A helical tyrosine sits at the heart of this binding site on SdhE, an FAD assembly factor from Fusobacteriales, with hydrophobic neighbors beside it and charged residues farther out. The binder is an antibody Fv, numbered sequentially along each chain. All structures and binding effects here are computed estimates that await experimental testing.

Target: MKGWIEEYAILRKFIEKYCEEQDKNRLIEILNMKDRFLFKYFVNEFSKLKILNKMTEEELKEYKEKIMIYI

Starting design: VH: QVQLVQSGAEVKKPGSSVKVSCKASGYTFTSLFLSWVRQAPGQGLEYLGIIAAGDGRANYNEKFKGRVTITADKSTSTAYMELSSLRSEDTAVYYCARLPFFTFKGSKEKDVWGQGTMVTVSS VL: DVVMTQSPLSLPVTLGQPASISCRSSQSVRRLEHLTHLYWFQQRPGQSPRRLIYEVSNRDSGVPDRFSGSGSGTDFTLKISRVEAEDVGVYYCMQGTVRSVTFGQGTKLEIK

The predicted pose of the binder on its target:
Amino acid sequence: MKGWIEEYAILRKFIEKYCEEQDKNRLIEILNMKDRFLFKYFVNEFSKLKILNKMTEEELKEYKEKIMIYI
Amino acid sequence: QVQLVQSGAEVKKPGSSVKVSCKASGYTFTSLFLSWVRQAPGQGLEYLGIIAAGDGRANYNEKFKGRVTITADKSTSTAYMELSSLRSEDTAVYYCARLPFFTFKGSKEKDVWGQGTMVTVSS
Amino acid sequence: DVVMTQSPLSLPVTLGQPASISCRSSQSVRRLEHLTHLYWFQQRPGQSPRRLIYEVSNRDSGVPDRFSGSGSGTDFTLKISRVEAEDVGVYYCMQGTVRSVTFGQGTKLEIK
């Protein structure tokens, strides 16, 4: 699977930085399932979150280039 | 908001195939994950599979693997479910649905179901 | 595959009285430490299904608070504290994610 370690690390970083504590552990557990089809579903749902509005321009560019390619 | 509109009822003979369509609107089609669920008369719900409409990858209930094919056409925003080698036991209402399996706290996203398509398999 | 078994399959209830529906899985549906993929759906007569409860106990938006879900491990319950006429229909538990999904057989709730 191309770059899945990198993509998971990027997503985990943003979950840790921007998500509420009540959601953080739950989202990280979902990510740790390491299922390719579920990963695409997760990226699609995660990309709808308002936390993307909190990202810096550099963070959002990284997210779009490395993560949104899966949706 | 998402709307799912399905093709009309079908009457089929055993051994043939049926292809049910599900047209999505009110949302970006390539961002949808669409599930297919059926319900035989007087019976419960049975999951067939799901498609990622953006790239056309599908995942199937093992019970139907080999007989069911789920596809998506981005140009028409339409998903399809095809069931082959039909038997009388396949007589059912077939639903397409958007089922949000991850619901974040505070989310207002709801499941969306098509109206259902009756498929009758009889001699 | 996980088998979901509902009890009872038929549930006649007097208006205003409580109702309780059991759902039992053949193996644990707790997929992760903090997440249990267990859901409840309602199908009113002549309608498509709709989700009531997600992840064991969370009501969807617009679902009346007389509906509650509980349970853990293999045993789950949907309760209606006071049944109303609009609650007539069939109730399904469901387990799984996008990759693997199974429904219970359904419980038909009727007013006696």
């Amino acid at each position: 699977m191309k770059g899945w370690i990198e993509e998971y690390a990027i997503l985990r970083k943003f979950i840790e930085k921007y998500c509420e504590e009540q959601d953080k552990n739950r989202l990280i557990e979902i990510l740790n399932m390491k299922d390719r089809f579920l990963f695409k579903y997760f990226v699609n749902e995660f990309s709808k979150l308002k936390i993307l509005n909190k990202m810096t321009e550099e963070e959002l560019k990284e997210y779009k280039e490395k993560i949104m390619i899966y949706i | 908001q998402v709307q799912l509109v399905q093709s009309g009822a079908e009457v089929k003979k055993p051994g043939s195939s049926v292809k049910v369509s599900c047209k999505a609107s009110g949302y970006t089609f390539t961002s949808l994950f669409l599930s297919w669920v059926r319900q035989a008369p007087g019976q419960g719900l049975e999951y067939l599979g799901i498609i990622a409409a953006g790239d056309g990858r599908a995942n199937y209930n093992e019970k139907f693997k080999g007989r069911v094919t789920i596809t998506a056409d981005k140009s028409t925003s339409t998903a399809y479910m095809e069931l082959s080698s039909l038997r009388s036991e396949d007589t059912a209402v077939y639903y397409c649905a958007r089922l949000p399996f991850f619901t974040f706290k505070g989310s207002k996203e709801k499941d969306v179901w098509g109206q259902g398509t009756m498929v009758t398999v009889s001699s | 595959d996980v088998v979901m078994t509902q009890s009872p399959l038929s549930l006649p209830v007097t208006l205003g009285q409580p109702a309780s529906i059991s759902c039992r899985s053949s193996q644990s549906v707790r997929r992760l430490e903090h997440l249990t993929h267990l859901y409840w759906f309602q199908q009113r007569p002549g309608q498509s299904p709709r989700r009531l409860i997600y992840e064991v106990s969370n009501r969807d938006s617009g679902v009346p608070d007389r509906f509650s879900g509980s349970g853990s491990g293999t045993d789950f319950t949907l309760k209606i504290s006071r049944v109303e006429a609009e609650d007539v229909g069939v109730y399904y538990c469901m387990q799984g994610t996008v990759r693997s999904v199974t429904f219970g057989q359904g419980t038909k709730l009727e007013i006696k």

## Step 1: CDR-H3 hydrophobics

Heavy-chain L99W/F102L likely leaves complex formation unaffected, so the parent sequence stays. L99 makes a backbone hydrogen bond to target Y41, which the tryptophan only grazes. F102 rests against target I30, L38, Y41 and F42, and leucine retains all but L38, suggesting that a smaller hydrophobic group can serve here.

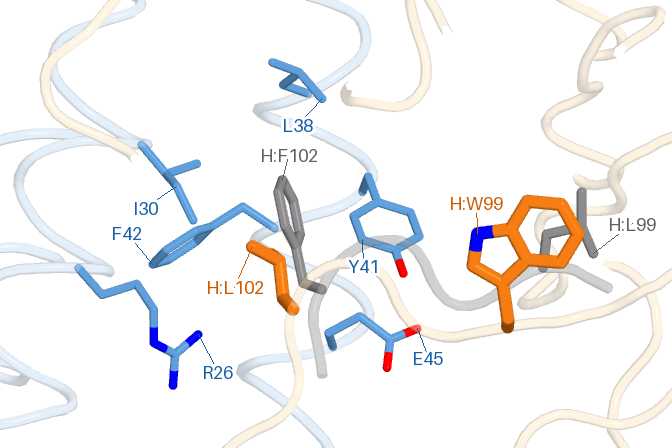
Heavy-chain L99W/F102L near target I30, L38, Y41 and F42, with old side chains gray, new ones orange and target residues blue. These views use one predicted model apiece and draw its polar contacts as dashes; the text follows the consensus of the predictions, so the two can differ.

## Step 2: A ring hydroxyl

Per the model, heavy-chain F33Y probably does not alter affinity, and it is not kept. The phenylalanine nestles among target F37, K40, Y41 and N44. Tyrosine gives up the K40 and N44 contacts but hydrogen-bonds to the backbone of Y41, apparently an even trade.

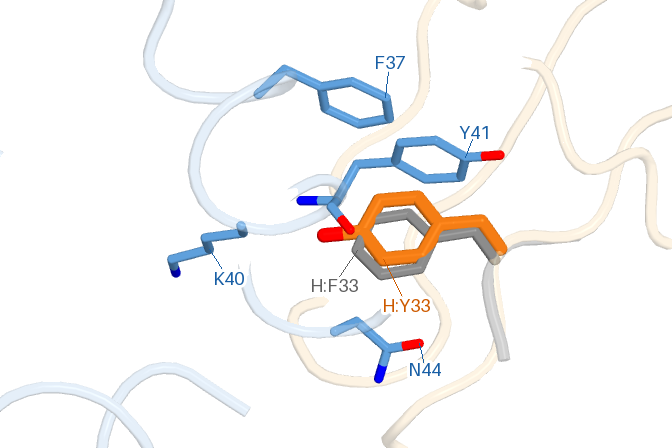
Heavy-chain F33Y among target F37, K40, Y41 and N44.

## Step 3: Arginine in CDR-H2

The model suggests that heavy-chain I50R leaves affinity lower than before. The isoleucine lies against target F37, while the arginine variant cannot be placed reliably. A long, charged side chain is plausibly a poor partner for this nonpolar ring.

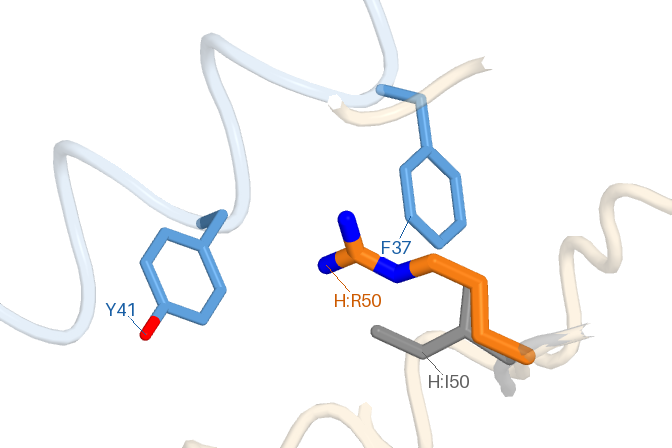
Heavy-chain I50R, overlaid on the parent's pose, beside target F37 and Y41.

## Step 4: A charge reversal

In the modelled complex, heavy-chain R57E binds more favorably than the parent sequence and replaces it. The arginine sits close to target R36, positive against positive. Glutamate instead forms a salt bridge with target K40 and leans on F37, so the gain probably comes from turning repulsion into attraction. Light-chain H34 also picks up contact with target R26.

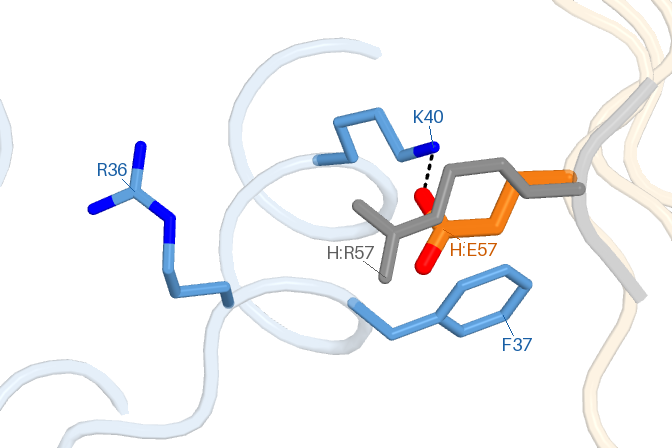
Heavy-chain R57E with target R36, F37 and K40.

## Step 5: Small polar residues

Heavy-chain F33N/D55S, built from the new parent sequence, is predicted to be a far weaker binder. It removes both the ring lying against target F37 and Y41 and the aspartate paired with target K40. Either loss could matter, but no trustworthy pose emerges and their shares cannot be separated.

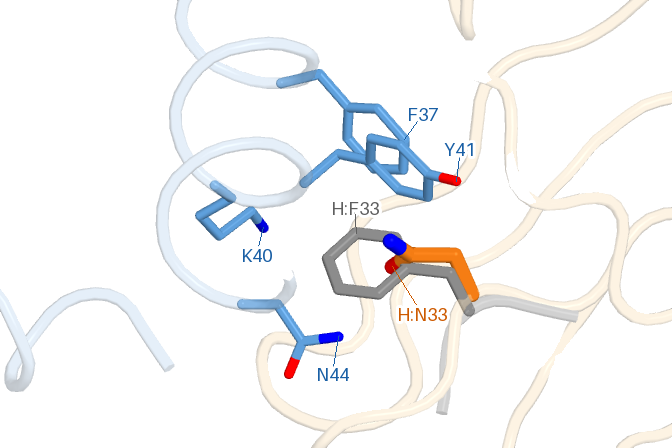
Heavy-chain F33N, overlaid on the parent's pose, with target F37, K40, Y41 and N44.

## Step 6: Arginine in CDR-H1

With heavy-chain Y27R, predicted binding stays put, as does the parent sequence. The tyrosine lies along target K48 and hydrogen-bonds to it, whereas arginine brings a like charge near that lysine. These contacts would suggest a penalty, so they do not explain the result.

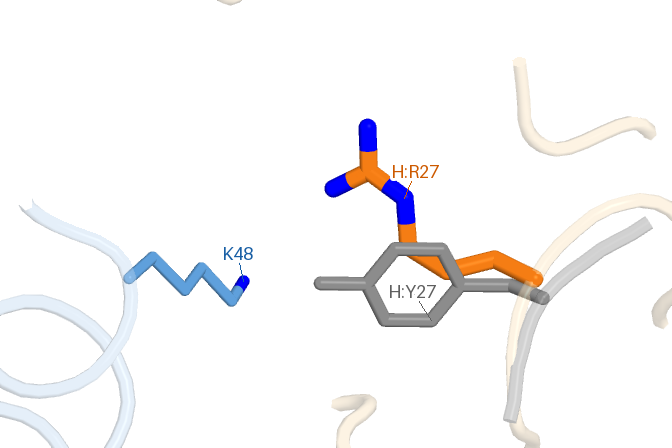
Heavy-chain Y27R beside target K48.

## Step 7: Around target F37

Heavy-chain A52D with light-chain V98I likely disfavors complex formation. The aspartate keeps alanine's contact with target F37 and adds a salt bridge to K40. The isoleucine meets target F37, L38 and Y41 just as valine does, while light-chain H34 loses target R26. Crowding is one possible cause, either of negative charge near heavy-chain D55 and E57 or from the larger isoleucine.

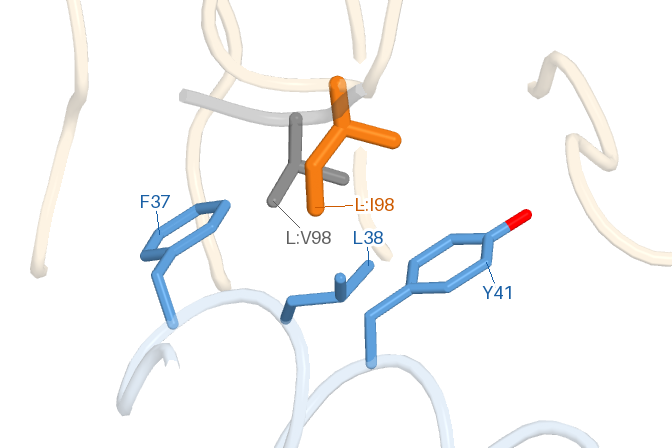
Light-chain V98I against target F37, L38 and Y41.

## Step 8: Moving an aromatic ring

Per the model, heavy-chain F33R/N59F probably lowers affinity sharply. Both original residues touch target F37, and F33 also reaches K40, Y41 and N44. The variant has no dependable pose. Putting arginine beside aromatic rings and a lysine is a plausible cause, though N59F may contribute.

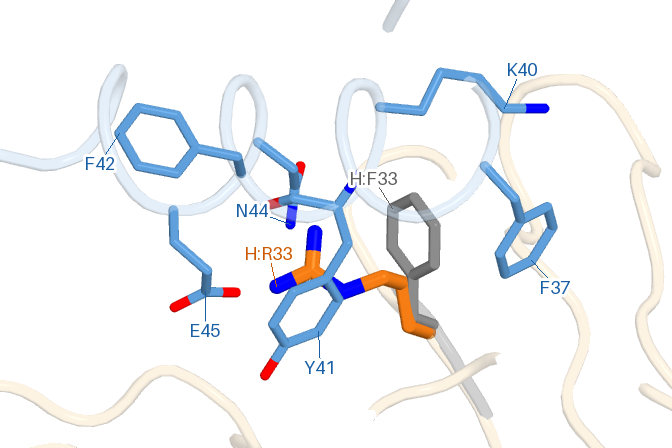
Heavy-chain F33R, overlaid on the parent's pose, near target F37, K40, Y41 and N44.

## Step 9: Leucine in CDR-H3

The model suggests that heavy-chain F104L leaves affinity about where it is, and the parent sequence is retained. Phenylalanine covers target L27, E45, F46 and L49. Leucine keeps L27 and L49 and exchanges the others for D23, so the ring appears dispensable for meeting these target leucines.

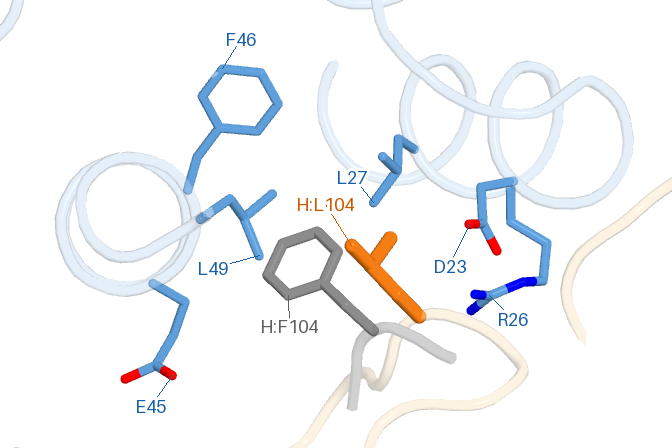
Heavy-chain F104L with target D23, L27, E45, F46 and L49.

## Step 10: Leucine in CDR-H1

In the modelled complex, heavy-chain F33L binds less favorably than the parent sequence. Leucine still meets target F37 and Y41 but no longer reaches K40 or N44. Backbone hydrogen bonds also vanish, from heavy-chain S31 to target N44 and from heavy-chain L99 and F101 to target Y41, although heavy-chain Y27 gains a hydrogen bond to N44. The ring may therefore help seat the surrounding loops.

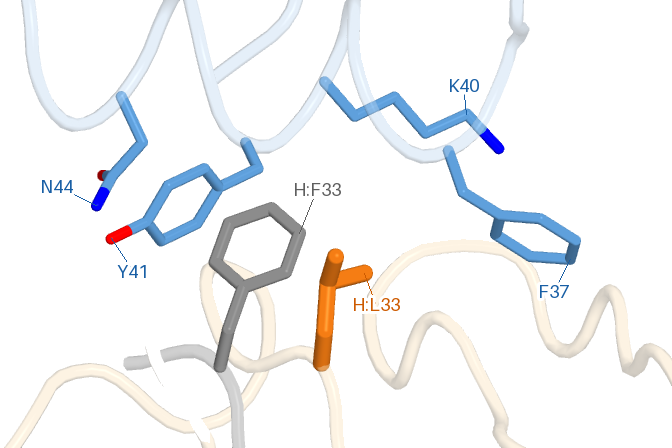
Heavy-chain F33L among target F37, K40, Y41 and N44.

## Step 11: Proline in CDR-L1

Light-chain L35P is predicted to bind neither more strongly nor more weakly, and it is not adopted. Leucine contacts target R26 and I30 and makes a backbone hydrogen bond to E29. Proline, which lacks an amide hydrogen, only brushes E29, and its light-chain neighbors lose contacts with target N25 and E29. Why this costs so little is unclear.

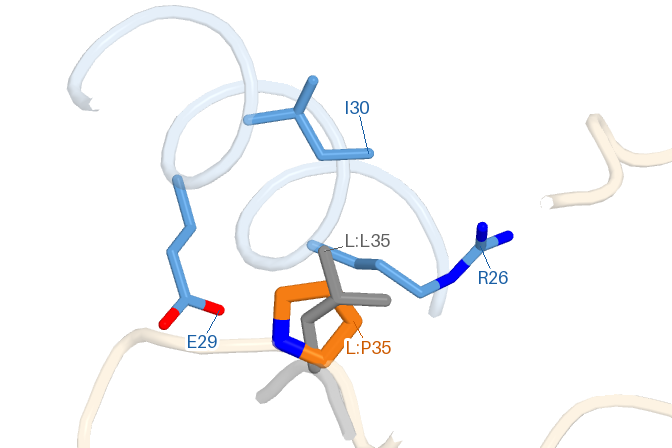
Light-chain L35P beside target R26, E29 and I30.

## Step 12: Tyrosine with glycine

With heavy-chain F33Y/A58G, predicted binding goes down. Tyrosine again hydrogen-bonds to the backbone of target Y41 and loses K40. A58 has no steady target contact, and glycine only skims target F37. Since F33Y alone is neutral on an earlier parent, suspicion falls on glycine loosening CDR-H2, or on the combination.

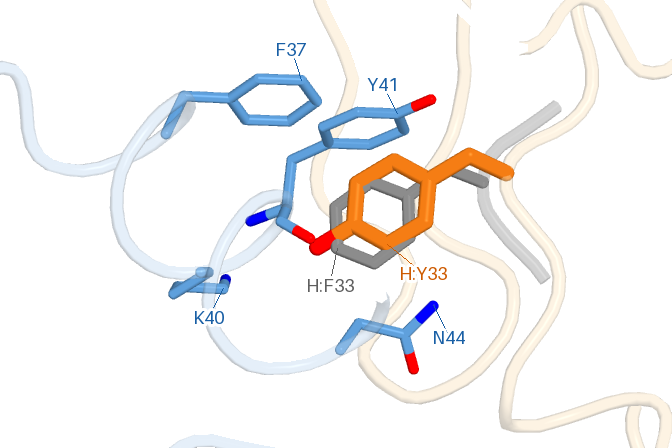
Heavy-chain F33Y with target F37, K40, Y41 and N44.

## Step 13: Shorter CDR-H3 side chains

Heavy-chain F101L/K105S likely favors complex formation, and the variant becomes the parent sequence. Leucine preserves the packing and backbone hydrogen bond with target Y41 and adds L38. Where lysine hardly reaches target Q22 and D23, serine hydrogen-bonds to both, perhaps because a short side chain lets the loop approach.

Elsewhere, heavy-chain R98 loses both a salt bridge to target E45 and a like-charge encounter with K48, and heavy-chain L99 loses its backbone bond to Y41. Neither change can be credited alone.

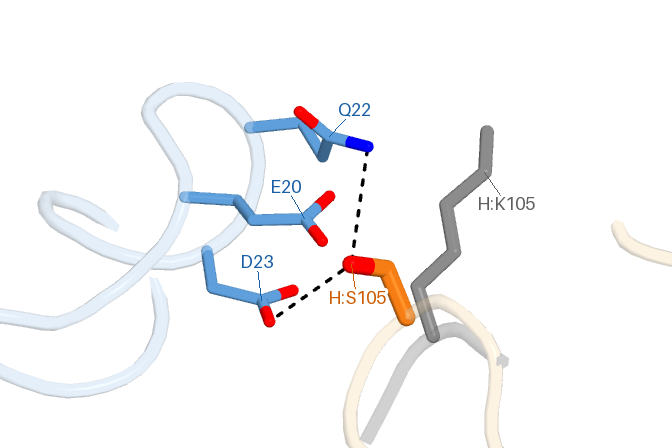
Heavy-chain K105S near target E20, Q22 and D23.

## Step 14: Methionine and arginine

Per the model, heavy-chain I50M with light-chain L35R probably lowers affinity by a wide margin. Methionine keeps target F37 and adds Y41, but heavy-chain L101 no longer packs against target L38 or Y41. Arginine gives up leucine's contacts with target E29 and I30 and presses against the positive R26. Because proline is tolerated at this position, repulsion seems a likelier culprit than losing leucine, though methionine may share the blame.

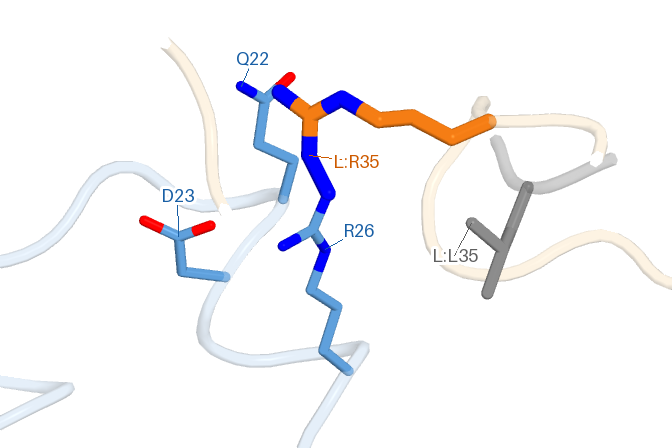
Light-chain L35R near target Q22, D23 and R26, with the parent overlaid on the variant's pose.

## Step 15: The CDR-H2 acids

The model suggests that heavy-chain D55F/E57D leaves affinity lower than before. The shorter acid at position 57 still touches target F37 and pairs with K40. Phenylalanine at 55 lies against target K40, Y70 and I71 but cannot form a salt bridge, and the added packing may not repay that loss.

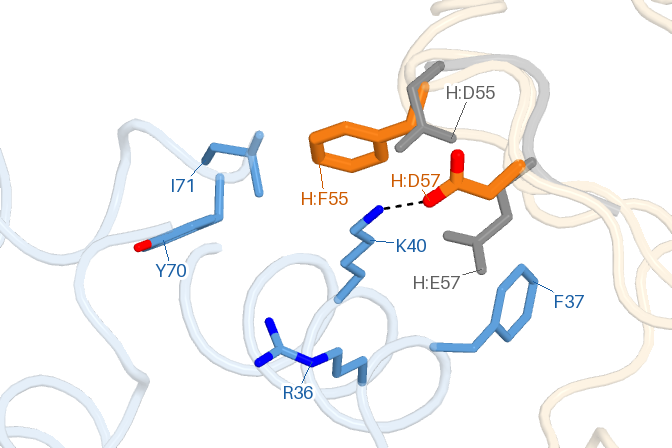
Heavy-chain D55F/E57D with target F37, K40, Y70 and I71.

## Step 16: Trimming both chains

In the modelled complex, heavy-chain F104L with light-chain L32G binds more favorably than the parent sequence, and both changes carry forward. L104 again trades target E45 and F46 for D23, while heavy-chain F102 picks up E45.

Glycine largely gives up leucine's contact with target E29, but light-chain H34 gains a hydrogen bond to that glutamate, L35 settles against it, and the charge of light-chain E33 no longer crowds it. As F104L alone is neutral on an earlier parent, the benefit may come from this CDR-L1 rearrangement, although L32G is never tested alone.

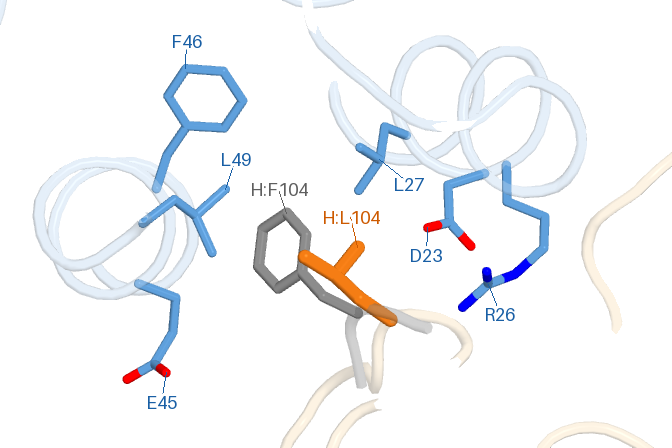
Heavy-chain F104L among target D23, L27, E45, F46 and L49.

## Step 17: Lysine and leucine

Heavy-chain S105K with light-chain H37L is predicted to bind neither more strongly nor more weakly, so the parent sequence stands. Lysine loses serine's side-chain hydrogen bonds to target Q22 and D23 but keeps the backbone bond to D23. Leucine rests on target M33, which histidine scarcely reaches. The effects may cancel, or both may be small.

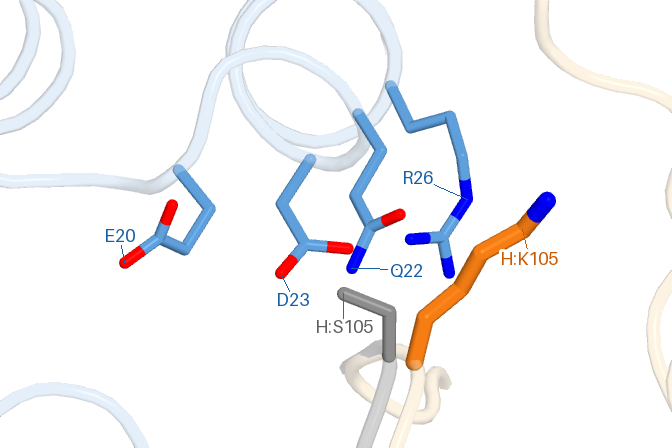
Heavy-chain S105K beside target E20, Q22, D23 and R26.

## Step 18: Acid to aromatic

With heavy-chain E109Y, predicted binding stays put, and the change is not kept. The glutamate sits near the like-charged target E45, whereas tyrosine makes only glancing contact with E45 and K48. Any relief may be offset at target R26, which loses its salt bridge to light-chain E55 while gaining contact with light-chain L35.

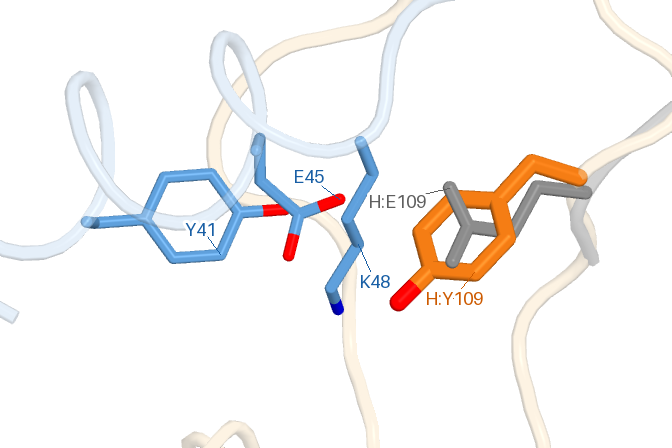
Heavy-chain E109Y near target Y41, E45 and K48.

## What the target wants

The best design of the series carries heavy-chain R57E/F101L/F104L/K105S and light-chain L32G. It is predicted to bind far better than the starting design, with a confidently modelled interface.

Final design: VH: QVQLVQSGAEVKKPGSSVKVSCKASGYTFTSLFLSWVRQAPGQGLEYLGIIAAGDGEANYNEKFKGRVTITADKSTSTAYMELSSLRSEDTAVYYCARLPLFTLSGSKEKDVWGQGTMVTVSS VL: DVVMTQSPLSLPVTLGQPASISCRSSQSVRRGEHLTHLYWFQQRPGQSPRRLIYEVSNRDSGVPDRFSGSGSGTDFTLKISRVEAEDVGVYYCMQGTVRSVTFGQGTKLEIK

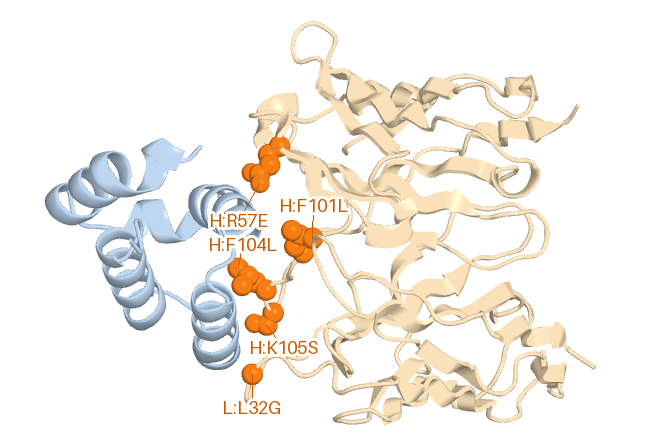
The whole final complex, with the target pale blue, the binder pale orange and side chains that differ from the start as orange spheres.

At the center, the predictions favor nonpolar cover for target F37 and Y41. Heavy-chain position 33 prefers an aromatic ring, either phenylalanine or tyrosine, supported by heavy-chain I50 and A52 and light-chain V98. Heavy-chain positions 101, 102 and 104 extend this cover toward target L27, I30, L38, F42 and L49, and appear to accept leucine or phenylalanine.

Around that core, the predictions favor complementary polar groups: acids at heavy-chain 55 and 57 for target K40, and hydrogen bonds from CDR-L1 to target E29. Serine at heavy-chain 105 and glycine at light-chain 32 belong to favored variants, though each arrives with a second change.

The predictions argue against losing the ring at heavy-chain 33 and against arginine at heavy-chain 50 or 57. Paired changes also caution against removing the acid at heavy-chain 55 or placing arginine at light-chain 35, beside target R26. Charge has to be judged locally, since the like charge introduced near target K48 carries no evident predicted cost.